A glutamate stood out at this site: an acidic side chain on a helix, with leucines close by, so a binder had to satisfy charge and grease together. The target was shikimate dehydrogenase (NADP(+)) from Acinetobacter, and the binder was a nanobody.

Target sequence: MININGKTKLIALIGDPIEKAKTPELMNQLLEERGLLGEYIAIGFHISPEHLKDAIEGIKKIHNFVGAVVTMPHKQQIISLIDSCESEVKFIEACNLIYRQPDASLHGYNFDGVGFVAGLKSNGYVLKNKRCVLMGAGGAASAIAYALLAEECLELNILNRSHERAEKLKHHLLEAKFKNITIKINEKVVEHFDLLINATPLGMNETDPLPTTEDIIKKAKMVAECVVTVEKTKLLTLAEQHTQIHLGKAMLEGQLGLMLDLFVRGRR
Starting binder sequence: EVQLVESGGGLVQAGGSLRLSCAASGSISSALGMGWYRQAPGKQRVVVASINSFGSTDYSNSVKGRFTISRDNAKNTVYLQMNSLKPEDTAVYYCWLWETPSDDYWGQGTQVTVSS

That glutamate was the target's E253. In the starting model, N52 and S56 of the binder's CDR2 hydrogen-bonded to it, while F54 lay against it and L26, Q29, L30 and L256. CDR3 covered A118, K121 and S122. Numbering is sequential along each chain, not an antibody scheme. No laboratory measurement was made: structures and outcomes alike were computed, each effect being called from a structure prediction model's rating of the interface. Whether any design truly binds is unknown.

## Trial 1: S29K/D58L

The double swap was predicted to be very harmful, and the start remained the running best. S29, in CDR1, had only grazed the target's E33 and R34, while D58, in CDR2, rested against N123. The variant's placement was too uncertain to read new contacts. Apolar leucine was probably a poor partner for polar N123.

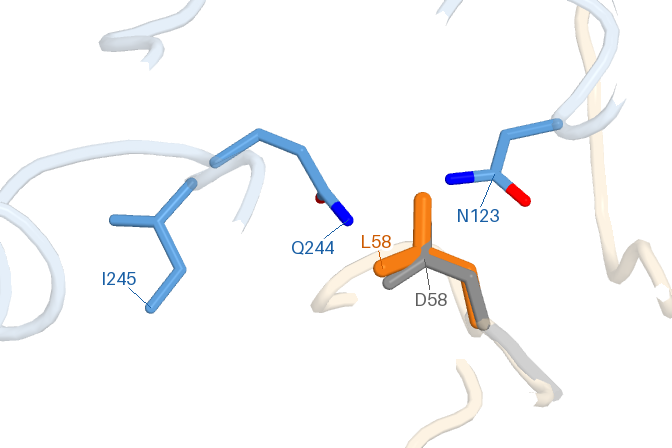
D58L near the target's N123, Q244 and I245, laid onto the earlier design's pose, with the old side chain gray, the new one orange and target residues blue. Throughout, dashed lines are the polar contacts of just the one model drawn; the text goes by what most predictions agree on, which may be fewer bonds.

## Trial 2: F54L/D58P

This pair ranked far worse than the running best, which stayed unchanged. In CDR2, F54 had touched L26, Q29, L30, E253 and L256, and D58 had touched N123. Neither new contact could be read reliably. Leucine is apolar but smaller than phenylalanine and has no ring, so it may have filled the leucine-rich surface less well.

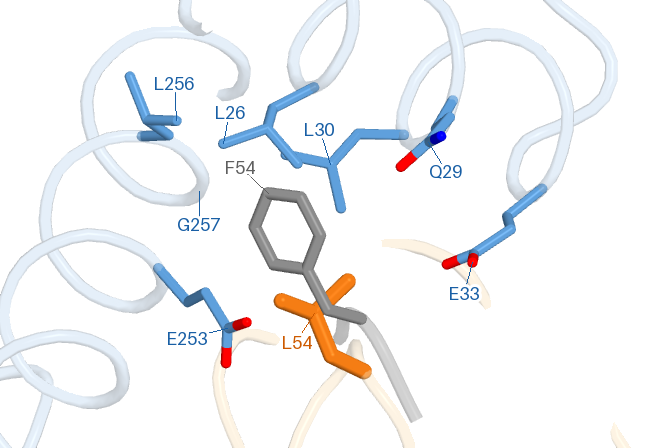
F54L near the target's L26, Q29, L30, E33, E253, L256 and G257.

## Trial 3: S53K/S56T

By the model, this variant was far less likely to bind, and it was not kept. Both positions lie in CDR2. S53 had made slight contact with L30 and G257; S56 had hydrogen-bonded to E253. No trustworthy pose emerged. Threonine keeps a hydroxyl, so the likelier problem was a long, charged lysine beside L30, though the pair was never separated.

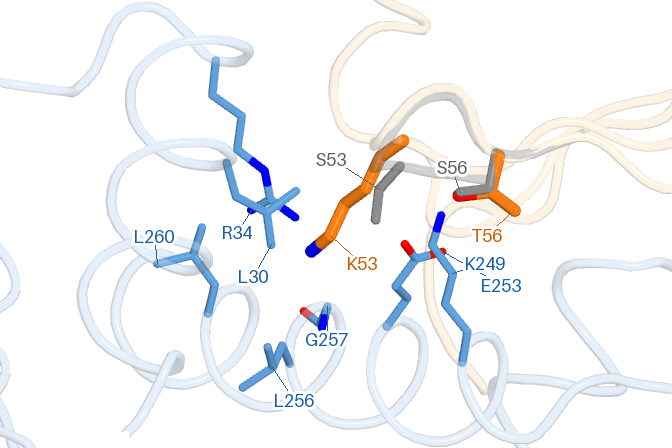
S53K and S56T near the target's R34, L30, K249, E253, L256, G257 and L260, laid onto the earlier design's pose.

## Trial 4: S30G/G33A

The pair ranked better and became the running best. In CDR1, S30 had touched R34 and hydrogen-bonded to R265; G30 instead made a backbone hydrogen bond to R34. A33 now lay against S122, which G33 had hardly met. N73 gained a hydrogen bond to E33, but Y37 lost its contacts with G124, and S50 kept only its hydrogen bond to N123. With gains and losses mixed, the contacts do not settle the cause.

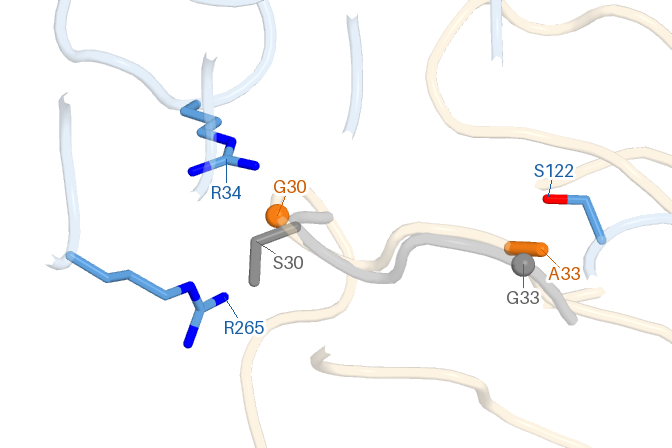
S30G and G33A near the target's R34, S122 and R265.

## Trial 5: S29D/P101K

Predicted to be very harmful, this pair left the running best in place. S29 still only skimmed E33 and R34, while P101, in CDR3, lay against L258. The new arrangement was not modelled confidently. A charged lysine probably suited L258 less than apolar proline did.

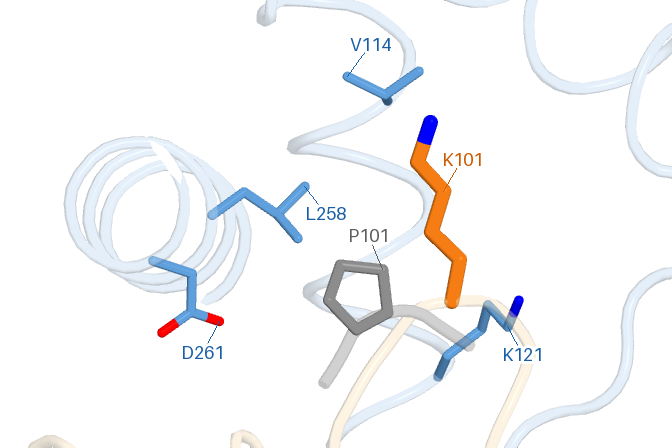
P101K near the target's V114, K121, L258 and D261.

## Trial 6: F54N/T100W

This variant ranked far worse and was dropped. F54 had been touching L26, L30, E253 and L256, and T100, in CDR3, had been touching R265. The model gave no dependable replacement contacts. Polar asparagine was likely a poor match for three leucines; what the tryptophan contributed cannot be told from this pair.

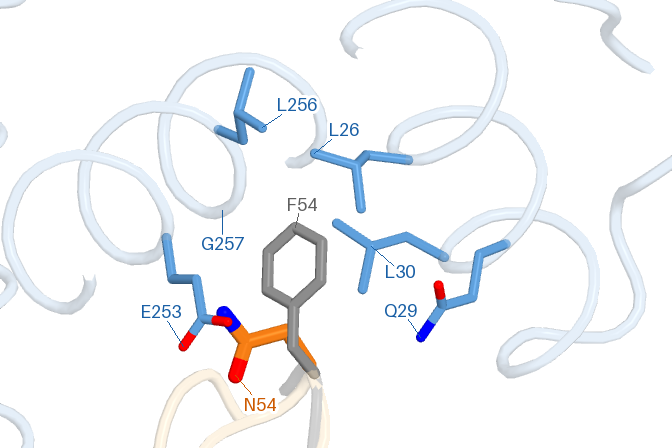
F54N near the target's L26, Q29, L30, E253, L256 and G257, laid onto the earlier design's pose.

## Trial 7: F54V/P101G

Again the model judged binding much less likely, and the running best stood. F54 had covered L26, L30, E253 and L256; P101 had met L258. The variant's pose was unreliable. Both swaps removed apolar bulk, which may have left the target's leucines less well covered.

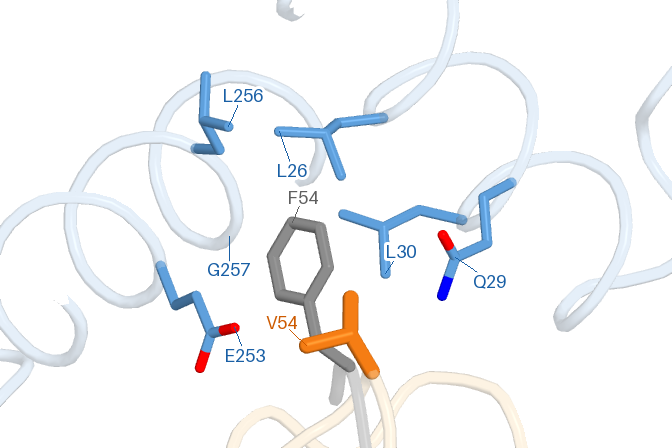
F54V near the target's L26, Q29, L30, E253, L256 and G257, laid onto the earlier design's pose.

## Trial 8: G30D/S50Q

The pair was predicted to be very harmful and was set aside. G30 had made its backbone hydrogen bond to R34, and S50, in CDR2, had hydrogen-bonded to N123. Neither could be followed into a confident model. An acid near R34 might have been expected to help by charge, but no benefit showed; glutamine's greater size at position 50 may have been a burden.

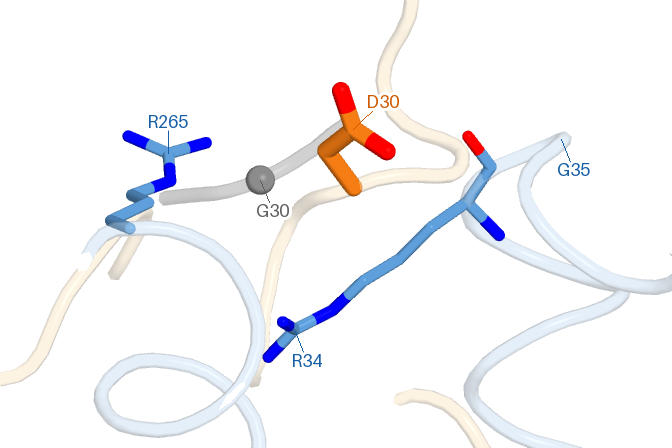
G30D near the target's R34, G35 and R265.

## Trial 9: W98T/T100W

This pair was predicted to be harmless, ranking about level with the running best, which was retained. In CDR3, W98 had covered A118, K121 and S122, whereas T98 only brushed K121. W100 gave up T100's contact with R265 and met V114, V117, A118 and L258. L32 moved from G257 and L258 to A118, and V47 left G124, while Y37 regained a hydrogen bond to G124's backbone and W96 touched G124. One large aromatic probably made up for the loss of the other.

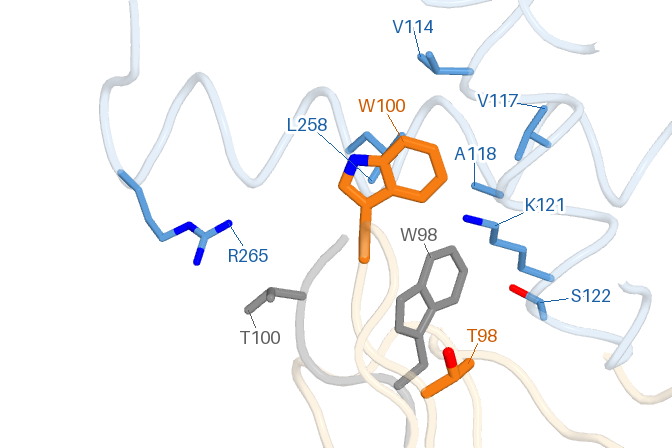
W98T and T100W near the target's V114, V117, A118, K121, S122, L258 and R265.

## Trial 10: S50A/P101A

The variant ranked worse, though not drastically, and was not carried forward. A50 still touched N123 but lost S50's hydrogen bond. A101 made only marginal contact with K121, L258 and D261, where P101 had rested on L258. Y37 regained its hydrogen bond to G124's backbone, and Y59 gained a backbone hydrogen bond to Q244. Lost polarity at 50, lost apolar size at 101, or both may have outweighed those gains.

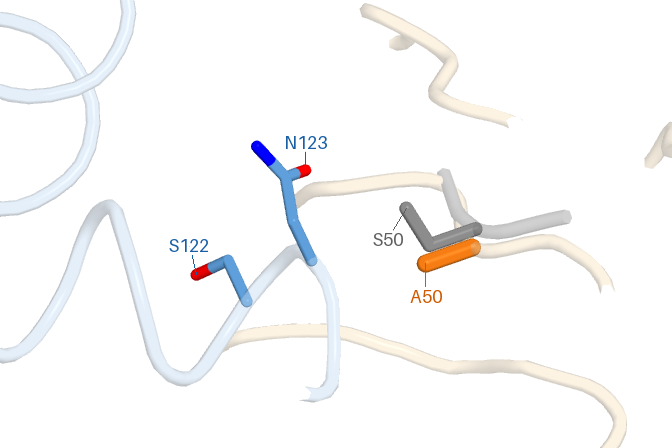
S50A near the target's S122 and N123.

## Trial 11: N52G/D58Y

By the model, this pair was far less likely to bind, so the running best held. N52 had hydrogen-bonded to E253, and D58 had touched N123. The replacement contacts were too uncertain to describe. Glycine has no side chain with which to replace N52's bond, and tyrosine is much larger than aspartate; either could have contributed.

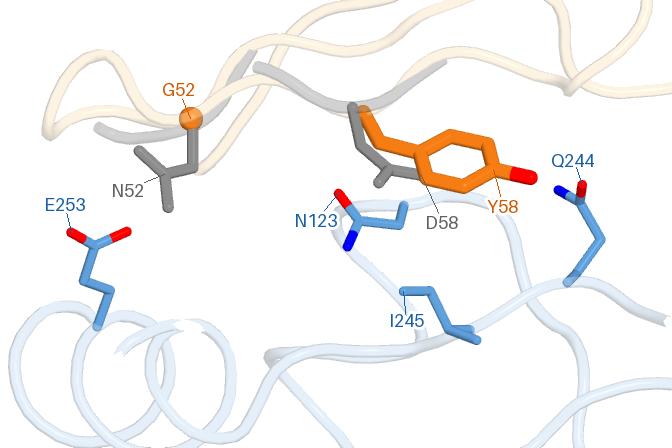
N52G and D58Y near the target's N123, Q244, I245 and E253, laid onto the earlier design's pose.

## Trial 12: S53A/D58N

Predicted to be helpful, this pair became the running best. A53 still grazed L30 but no longer G257, and N58 touched N123 just as D58 had. Asparagine is close to aspartate in size and stays polar without the negative charge, but the contacts do not explain the gain.

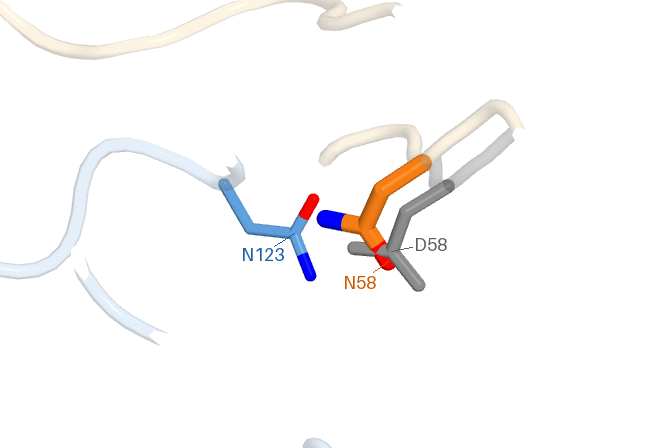
D58N near the target's N123.

## Trial 13: A33I/S56R

This pair ranked far worse and was rejected. A33 had lain against S122, and S56 had hydrogen-bonded to E253. No secure pose was obtained. Arginine's charge opposite E253 brought no visible benefit; isoleucine was perhaps too large where alanine had been accepted.

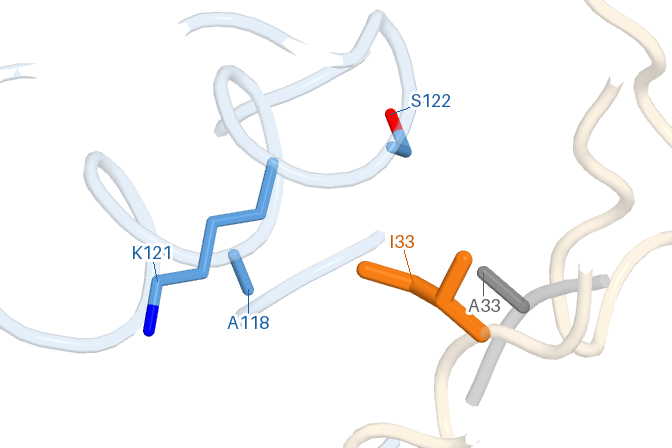
A33I near the target's A118, K121 and S122.

## Trial 14: L32F/W98L

The pair ranked better and became the running best. F32, in CDR1, kept L32's contacts with G257 and L258 and added D261. L98 held on to K121 but gave up A118 and S122. Y37 and N61 gained hydrogen bonds to the backbones of G124 and T243, Y59 gained a backbone hydrogen bond to Q244, and T100 lost R265. The larger aromatic at 32 may have helped, but the swaps were not tested apart.

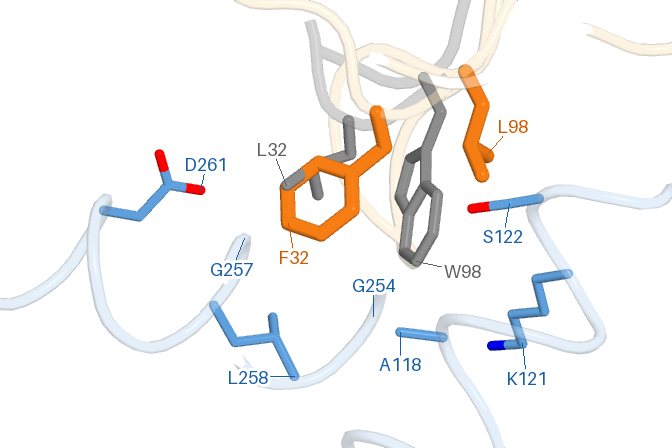
L32F and W98L near the target's A118, K121, S122, G254, G257, L258 and D261.

## The overall best

The product of trial 14 was the best overall, carrying S30G, L32F, G33A, S53A, D58N and W98L. It ranked far better than the start, with a confidently predicted interface.

Final binder sequence: EVQLVESGGGLVQAGGSLRLSCAASGSISGAFAMGWYRQAPGKQRVVVASINAFGSTNYSNSVKGRFTISRDNAKNTVYLQMNSLKPEDTAVYYCWLLETPSDDYWGQGTQVTVSS

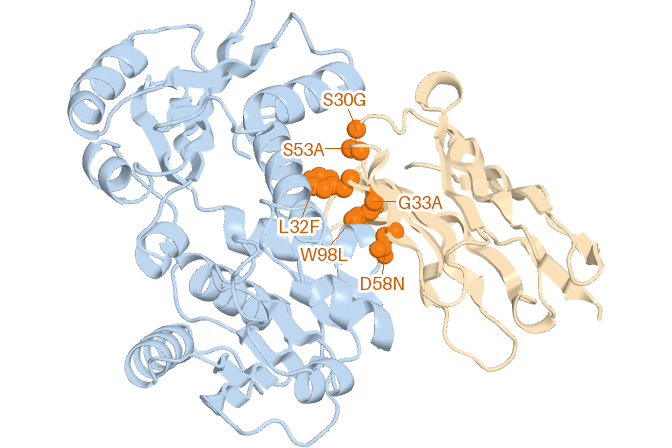
The whole final complex, with the target pale blue, the binder pale orange and the side chains that differ from the start as orange spheres.

## What this target wants from a binder

The predictions favor a large aromatic at binder position 54, against the target's L26, L30, E253 and L256. Leucine, asparagine and valine all accompanied large losses there, though always with a second swap.

Around E253, they favor keeping N52 and S56, whose hydrogen bonds persisted in the final model. Glycine at 52, and threonine or arginine at 56, came only in failing pairs. Near N123, they favor small polar side chains: serine at 50 and asparagine at 58. Leucine, proline and tyrosine at 58 all sat in much worse variants.

At 33, alanine beside S122 looked better than isoleucine. At 101, proline against L258 looked safer than lysine, glycine or alanine. Phenylalanine at 32 suited G257 and L258 in the best model, while position 98 tolerated change when its partner swap was favorable. These readings remain tentative, because every trial changed two positions at once.

The things to avoid, on these predictions, are shrinking F54, placing lysine at 53 or 101, and trusting charge alone: neither an acid near R34 nor an arginine near E253 came with a predicted gain.